An antibody Fv against an XRE family transcriptional regulator

Our target is a transcriptional regulator of the XRE family from Morganellaceae, or possibly one domain of it. The site we are looking at is made of helices and their connecting loops, and it mixes charged side chains with hydrophobic ones.

Here is the target sequence: MQSSDRLRIEREKLGLTQIEIAKTCGVSYRTYCDYEAGKTEPKASFFAQLDEMGADVLFILTGQYSAKSNISVEEQKLIENYRAMSEESRLNMQAVGNVFAQSTSGKRIKNG

And here is the starting antibody Fv: VH: QVQLQESGPGLVKPSETLSLTCTVSGFSLKFIPSHWVRQAPGKGLEWLGVILQRGSTAYNTPFTSRLTISVDTSKNQFSLKLSSVTAADTAVYYCARIETIGIDHWGQGTLVTVSS VL: EIVLTQSPDFQSVTPKEKVTITCRASQSVGNSLHWYQQKPDQSPKLLIKHASQSLSGIPSRFSGSGSGTDFTLTINSLEAEDAATYYCQQNKSLSRTFGQGTKLEIK

Predicted complex (target, then binder):
């Protein structure tokens, strides 16, 4: 799978037709169609616009999904809450997380 | 779950501005384009316009002088304003994600009547 | 700008028959033509995308064909629940357009 094919995949995830993505990114329709056909490669500034719009640019360029694409809404909320915590609260949350993760792997929970 | 819901006045006087809001959930208007479509009673579907990522809009040609579509990403809402309405603007108004990729989500529609 | 003309406007049909609906574009839209079903008092529902691509959850009796300016929606064995209005829609241009609709009723 070429990067031009992955560009098409990400455009479709963004809900855009070729003419619409060309309009919002400030390139001509022909220029964008050439990108998806693999005839020319977009400038770095074009990929920056795609990233701003929520496309997975790492996937387009490399075929590997970004870490952001693999995190669920629930996981993202946990990360945001964790980052907003005090250092003391973060340490407590780490300890609680370790205990629960160990109980799933079959280890006994001490607070039983 | 993707949901869209129209809200606004059901009655608008001629020459005034028709104003509707669509509240969306399950996706972000920052990242997904959203559309307005209307249907006059007993008539077919008429596409009005779209708001794209980064705030670009495209409007159906007859409406370019009267139609404004705008977005408030913080509220995940987008709006329709249609100025100088007449009885011909009486219709059910839908907000929608009309998509070439096989995801097609429509609001339930809201009837707006233009009458004295 | 791009006008879509459907034919027929209305058709009364017998269950289990094959039904065809045509859509003609005033200029080429490639395969950027899509079909919708709208039942009374309901929002439209996408049936076929990109002229002929099927969708999950849509009965296999629905199929589409054509490219450029001439397109067909086919219902191979009509069921009573298929009584609805059908629309074609193009998105080749920025200004999307719908056909005028084809109403199917069951005899």

I label antibody residues HC for the heavy chain and LC for the light chain, and numbering runs sequentially along each chain instead of following an antibody scheme. All the structures, and every verdict on whether binding rises, falls or holds steady, come from computation and not from measurement.

At the start, the first two HC loops lie against the target from Leu14 to Leu16 and around Thr24, Glu52 and Met53, while the third reaches target Glu12 and Gly15. The third LC loop meets target Thr17, Ile19, Glu20, Lys23 and Tyr29. Each mutant is made from the best design so far and compared with it.

The first mutant changes HC leucine 52 to lysine, and predicted binding is greatly reduced. The leucine, in CDR-H2, rests against target Glu20. A lysine beside a glutamate may sound attractive, but this mutant cannot be placed reliably on the target. Perhaps the spot needs a compact nonpolar side chain, since target Glu20 already has a charged partner in LC Arg96.

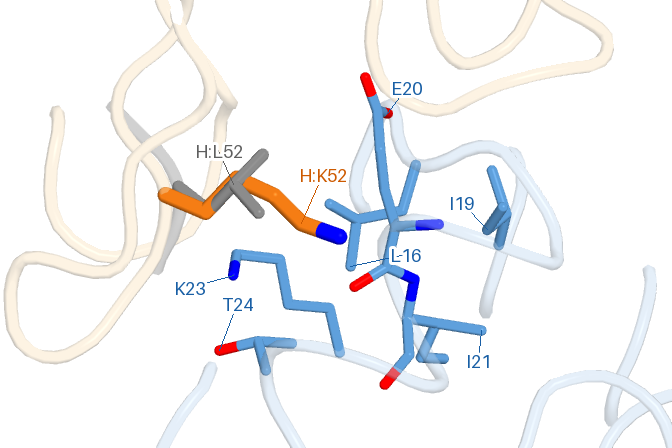
HC leucine 52 to lysine is overlaid on the earlier pose near target Leu16, Glu20 and Thr24, with the old side chain gray, the new one orange and target residues blue. Each close-up shows one of several predicted models, with close polar atoms joined by dashes; the text follows the consensus of the predictions, so the two can differ.

Next comes LC asparagine 91 to aspartate, which improves predicted binding. Both side chains sit in CDR-L3 against target Thr17, so the contacts do not explain the gain. Aspartate keeps the shape and adds a negative charge, which suggests an electrostatic effect. We carry this substitution forward.

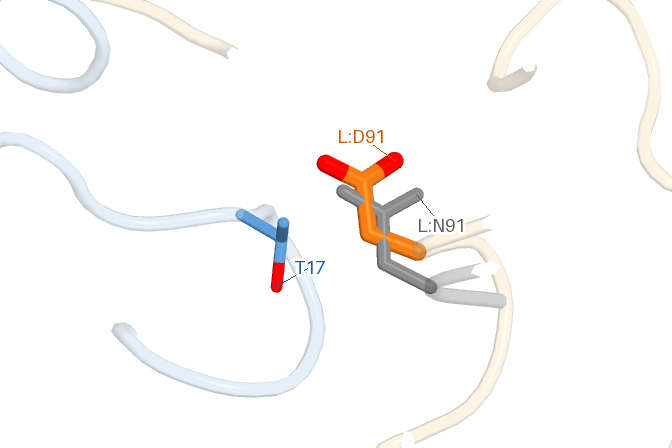
LC asparagine 91 to aspartate is shown beside target Thr17.

With HC isoleucine 101 to valine, predicted binding is sharply reduced. The isoleucine, in CDR-H3, leans on target Glu12, and the valine mutant yields no trustworthy model of the complex. Valine is only one carbon smaller, so that extra reach may matter. The isoleucine stays.

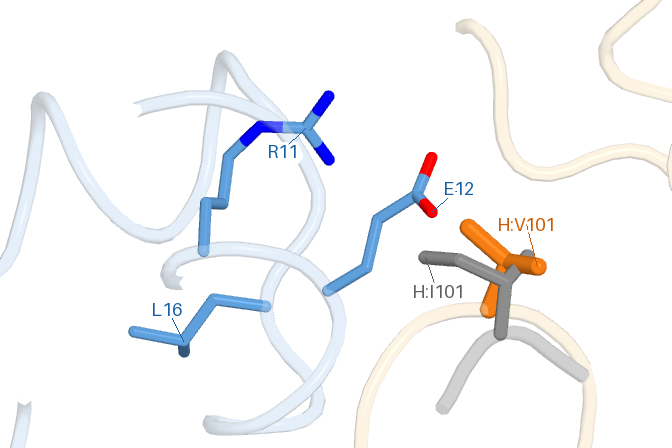
HC isoleucine 101 to valine is overlaid on the earlier pose, with target Arg11, Glu12 and Leu16.

Changing LC leucine 94 to tyrosine reduces predicted binding. This CDR-L3 leucine lies across target Ile19, Glu20 and Lys23. Tyrosine still touches target Ile19 and Lys23, and both it and the HC Thr57 backbone form hydrogen bonds to that lysine. But it loses target Glu20, and LC Lys92 loses its hydrogen bond to target Tyr29. The new bonds apparently do not make up for the altered fit.

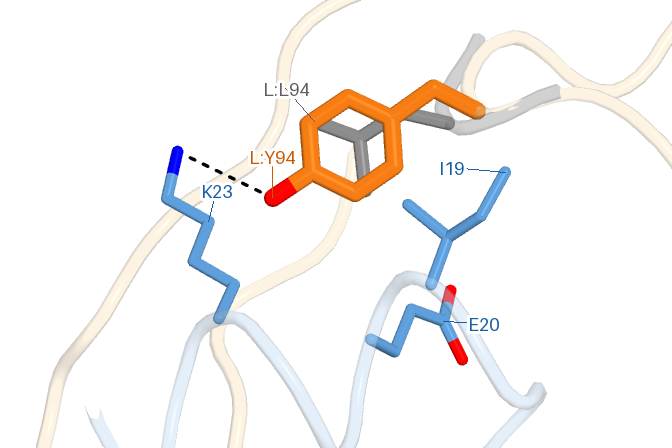
LC leucine 94 to tyrosine appears with target Ile19, Glu20 and Lys23.

Now two substitutions arrive together, HC proline 33 to methionine and HC serine 56 to tryptophan, and predicted binding is greatly reduced. The proline, in CDR-H1, covers target Gly15 and Leu16, whereas methionine keeps only Leu16. In CDR-H2, tryptophan adds target Thr24 to the serine's contact with target Lys23. Nearby, HC Arg54 takes over packing against target Thr24 from HC Leu52, and HC Gln53 lets go of target Leu14 and Leu16. The added bulk may displace both loops, but we cannot divide the blame, and neither substitution is kept.

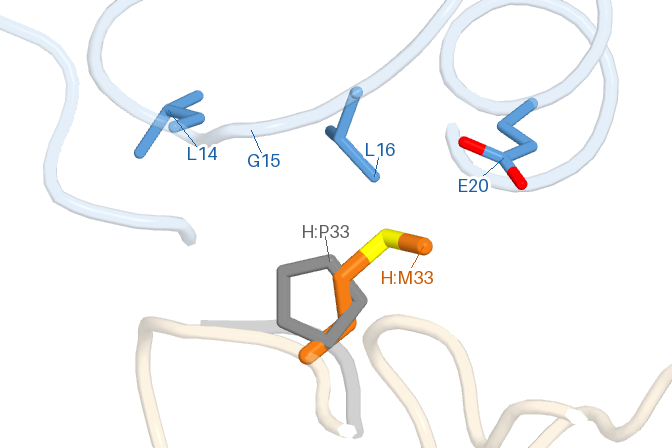
HC proline 33 to methionine is shown among target Leu14, Gly15, Leu16 and Glu20.

For LC leucine 94 to phenylalanine, predicted binding is strongly reduced. Where leucine fits against target Ile19, Glu20 and Lys23, phenylalanine leaves us no dependable structure to inspect. Taken with the tyrosine result, this suggests that a flat, rigid ring suits the surface less well than a branched aliphatic chain.

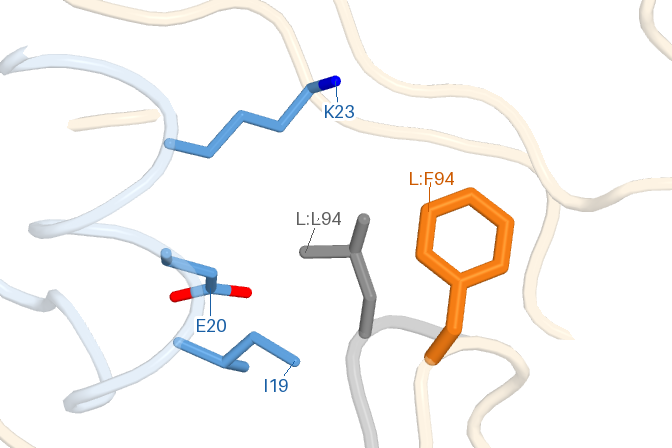
LC leucine 94 to phenylalanine is overlaid on the earlier pose beside target Ile19, Glu20 and Lys23.

The next mutant takes LC arginine 96 to tyrosine, reducing predicted binding by a wide margin. The arginine, in CDR-L3, forms a salt bridge with target Glu20. Tyrosine has no positive charge to offer, and the mutant's position on the target becomes uncertain. Loss of the charge pair is the likely cause.

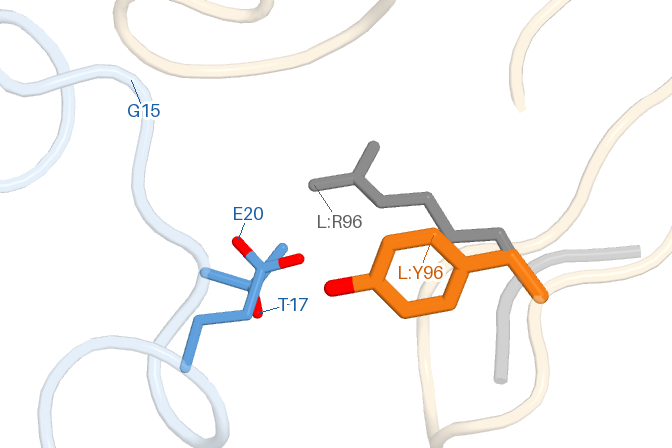
LC arginine 96 to tyrosine is overlaid on the earlier pose near target Gly15, Thr17 and Glu20.

When we change LC leucine 94 to histidine, predicted binding is reduced. Histidine keeps target Ile19 and reaches target Tyr29, but gives up target Glu20 and Lys23. As with tyrosine, the HC Thr57 backbone gains a hydrogen bond to target Lys23 while LC Lys92 loses its own to Tyr29. Farther off, HC Pro33 leaves target Gly15, and LC His50 replaces HC Ile101 against target Glu12. A ring here seems to shift the wider interface, so leucine remains.

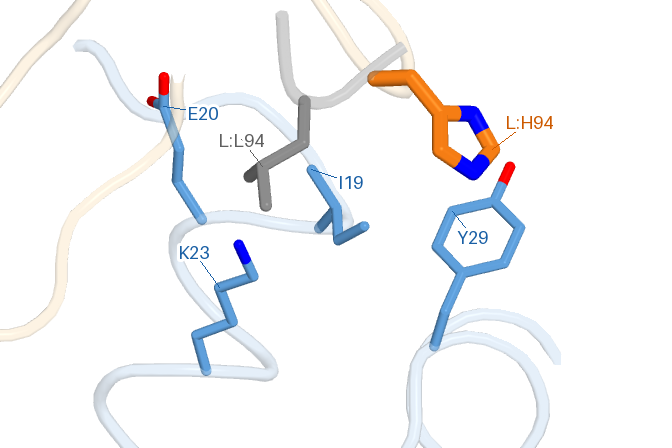
LC leucine 94 to histidine is drawn with target Ile19, Glu20, Lys23 and Tyr29.

Pairing HC glutamine 53 to tyrosine with HC arginine 54 to lysine reduces predicted binding. In CDR-H2, the glutamine hydrogen-bonds to the backbone of target Leu14, and both original residues form hydrogen bonds with target Thr24. Those bonds disappear. Tyrosine instead lies against target Thr24, Glu52 and Met53 and bonds to the Glu52 backbone. Lysine preserves the salt bridge to target Glu52 but lacks the arginine's packing against target Gln49 and Met53. HC Phe31 and HC Leu52 also lose some contact. Either substitution could be responsible, and both are dropped.

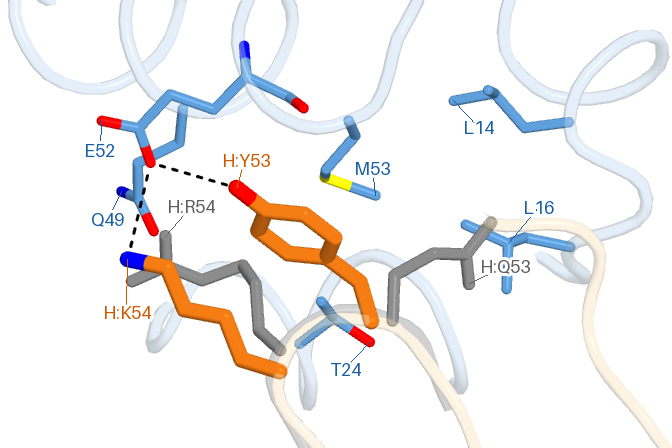
HC glutamine 53 to tyrosine and HC arginine 54 to lysine are shown with target Leu14, Thr24, Gln49, Glu52 and Met53.

With HC isoleucine 32 to lysine, predicted binding is improved. In the best design so far, this CDR-H1 isoleucine only grazes target Lys13 and Leu14. Lysine donates a hydrogen bond to the backbone of target Lys13, near the end of a helix, where exposed carbonyls plausibly welcome a positive charge. It joins LC Asp91 in the design we carry forward.

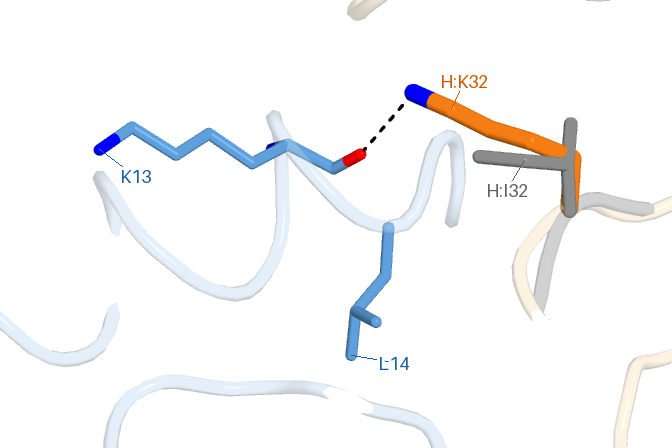
HC isoleucine 32 to lysine appears beside target Lys13 and Leu14.

Combining HC serine 56 to tryptophan with HC glutamate 99 to glutamine leaves predicted binding reduced. Tryptophan settles against target Lys23, which serine hardly reaches. In CDR-H3, glutamine skims target Glu12, Lys13 and Gly15 just as glutamate does. These contacts offer no clear explanation. The tryptophan has now appeared in two unfavorable mutants, though never alone, and we set this pair aside.

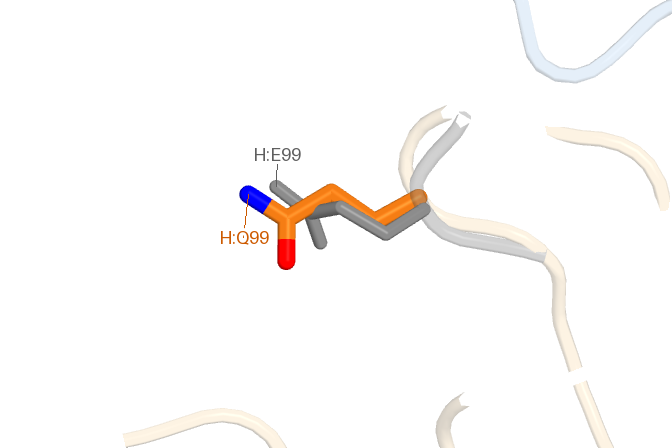
HC glutamate 99 to glutamine is shown with no target residue near enough to draw.

Another mutant joins HC serine 56 to isoleucine with HC isoleucine 98 to threonine, and predicted binding is improved. The new isoleucine turns a glancing approach to target Lys23 and Thr24 into real packing, while the threonine, in CDR-H3, maintains the contact with target Gly15. HC Arg54 gains a hydrogen bond to target Gln49. HC Gln53 moves its hydrogen bond from the backbone of target Leu14 to that of target Met53, and both it and HC Pro33 leave target Leu16. The added packing is a tempting explanation, but neither substitution is tested alone. Both go into the best design so far.

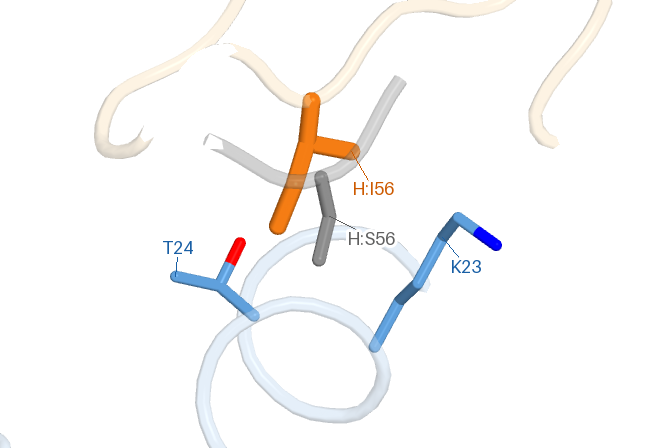
HC serine 56 to isoleucine is drawn with target Lys23 and Thr24.

Taking HC arginine 54 to phenylalanine leaves predicted binding essentially unchanged. Arginine makes a salt bridge with target Glu52 and hydrogen bonds to target Gln49 and the Thr24 backbone. Phenylalanine simply lies against target Thr24, Glu52 and Met53. Elsewhere, HC Pro33 regains target Leu16 and HC Thr100 loses target Glu12. Packing can apparently stand in for the polar bonds here, but with no gain, arginine stays.

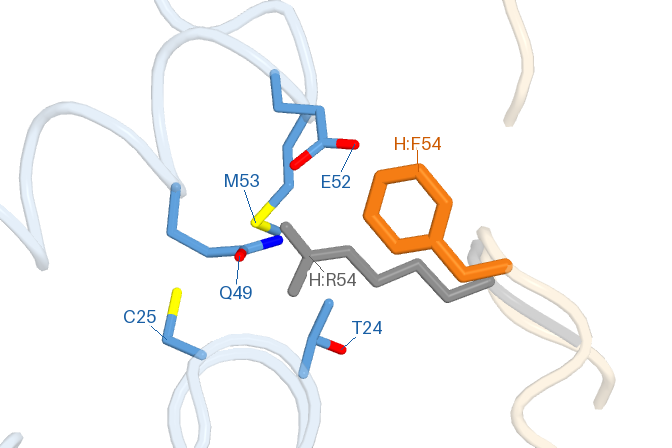
HC arginine 54 to phenylalanine is shown among target Thr24, Cys25, Gln49, Glu52 and Met53.

After HC glutamine 53 to valine, predicted binding is about the same. Valine keeps the packing against target Met53 and forfeits the hydrogen bond to its backbone, which suggests that this bond adds little. The glutamine is retained.

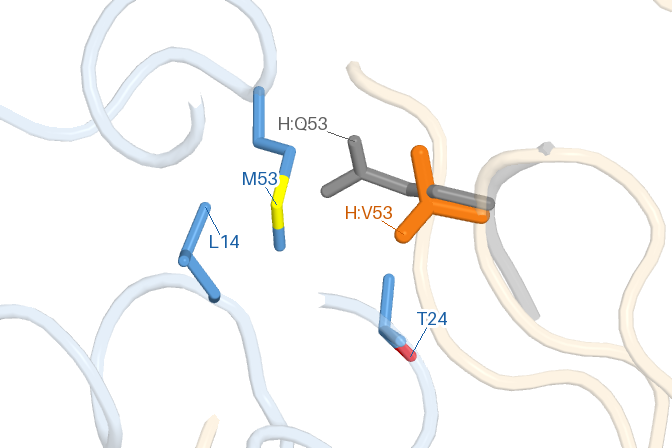
HC glutamine 53 to valine appears with target Leu14, Thr24 and Met53.

Changing HC glutamate 99 to leucine makes no appreciable difference to predicted binding. Either side chain merely brushes the target from Glu12 to Gly15, so the charge seems dispensable. HC Gln53 switches its hydrogen bond from target Met53 back to Leu14 and touches target Leu16 again, with no evident benefit. This substitution is not carried forward.

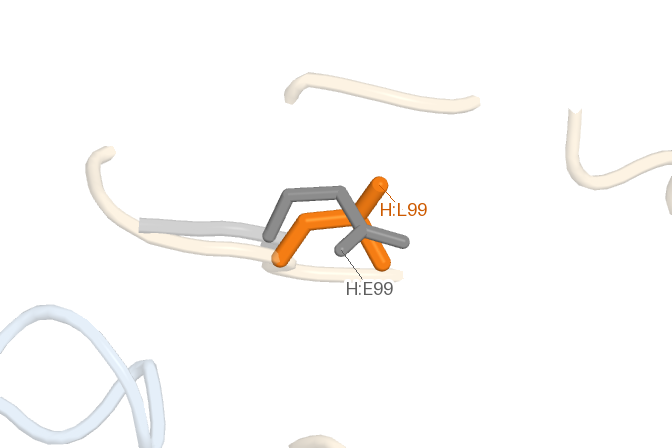
HC glutamate 99 to leucine is shown without target residues, as none lies close enough.

The best design overall is therefore the one that combines LC asparagine 91 to aspartate, HC isoleucine 32 to lysine, HC serine 56 to isoleucine and HC isoleucine 98 to threonine. Its predicted binding is greatly improved over the start, and its interface is modelled with confidence.

Here is its sequence: VH: QVQLQESGPGLVKPSETLSLTCTVSGFSLKFKPSHWVRQAPGKGLEWLGVILQRGITAYNTPFTSRLTISVDTSKNQFSLKLSSVTAADTAVYYCARTETIGIDHWGQGTLVTVSS VL: EIVLTQSPDFQSVTPKEKVTITCRASQSVGNSLHWYQQKPDQSPKLLIKHASQSLSGIPSRFSGSGSGTDFTLTINSLEAEDAATYYCQQDKSLSRTFGQGTKLEIK

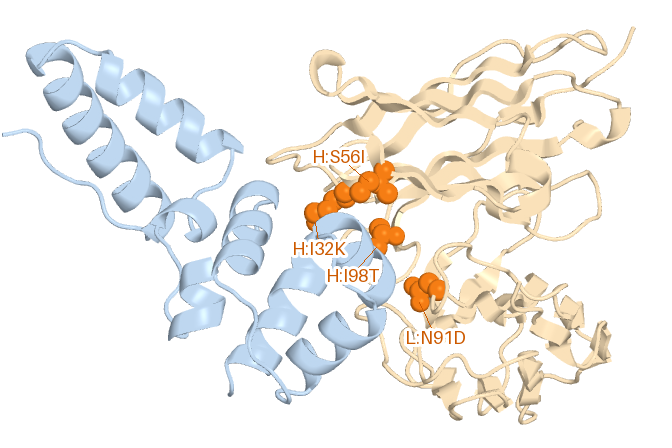
The whole final complex is shown with the target pale blue, the antibody pale orange and the side chains that differ from the start as orange spheres.

So what does this target want from a binder? The predictions put much of the weight around target Glu20. They favor arginine at LC 96 for the salt bridge, with leucines at HC 52 and LC 94 packed alongside. They also favor isoleucine at HC 101 against target Glu12, aspartate at LC 91 beside target Thr17, and lysine at HC 32 reaching the backbone of target Lys13. Isoleucine at HC 56 and threonine at HC 98 are favored as a pair. There is more freedom at HC 53 and HC 54, which accept valine and phenylalanine, respectively, against target Met53 when changed one at a time, and at HC 99, which accepts leucine.

The predictions argue against rings at LC 94, lysine at HC 52, tyrosine at LC 96 and shortening HC 101 to valine. With less certainty about which partner is at fault, they also disfavor tyrosine at HC 53 with lysine at HC 54, and tryptophan at HC 56 with either methionine at HC 33 or glutamine at HC 99. On the whole, they favor branched aliphatic side chains that fit the surface, supported by a few well-placed charges.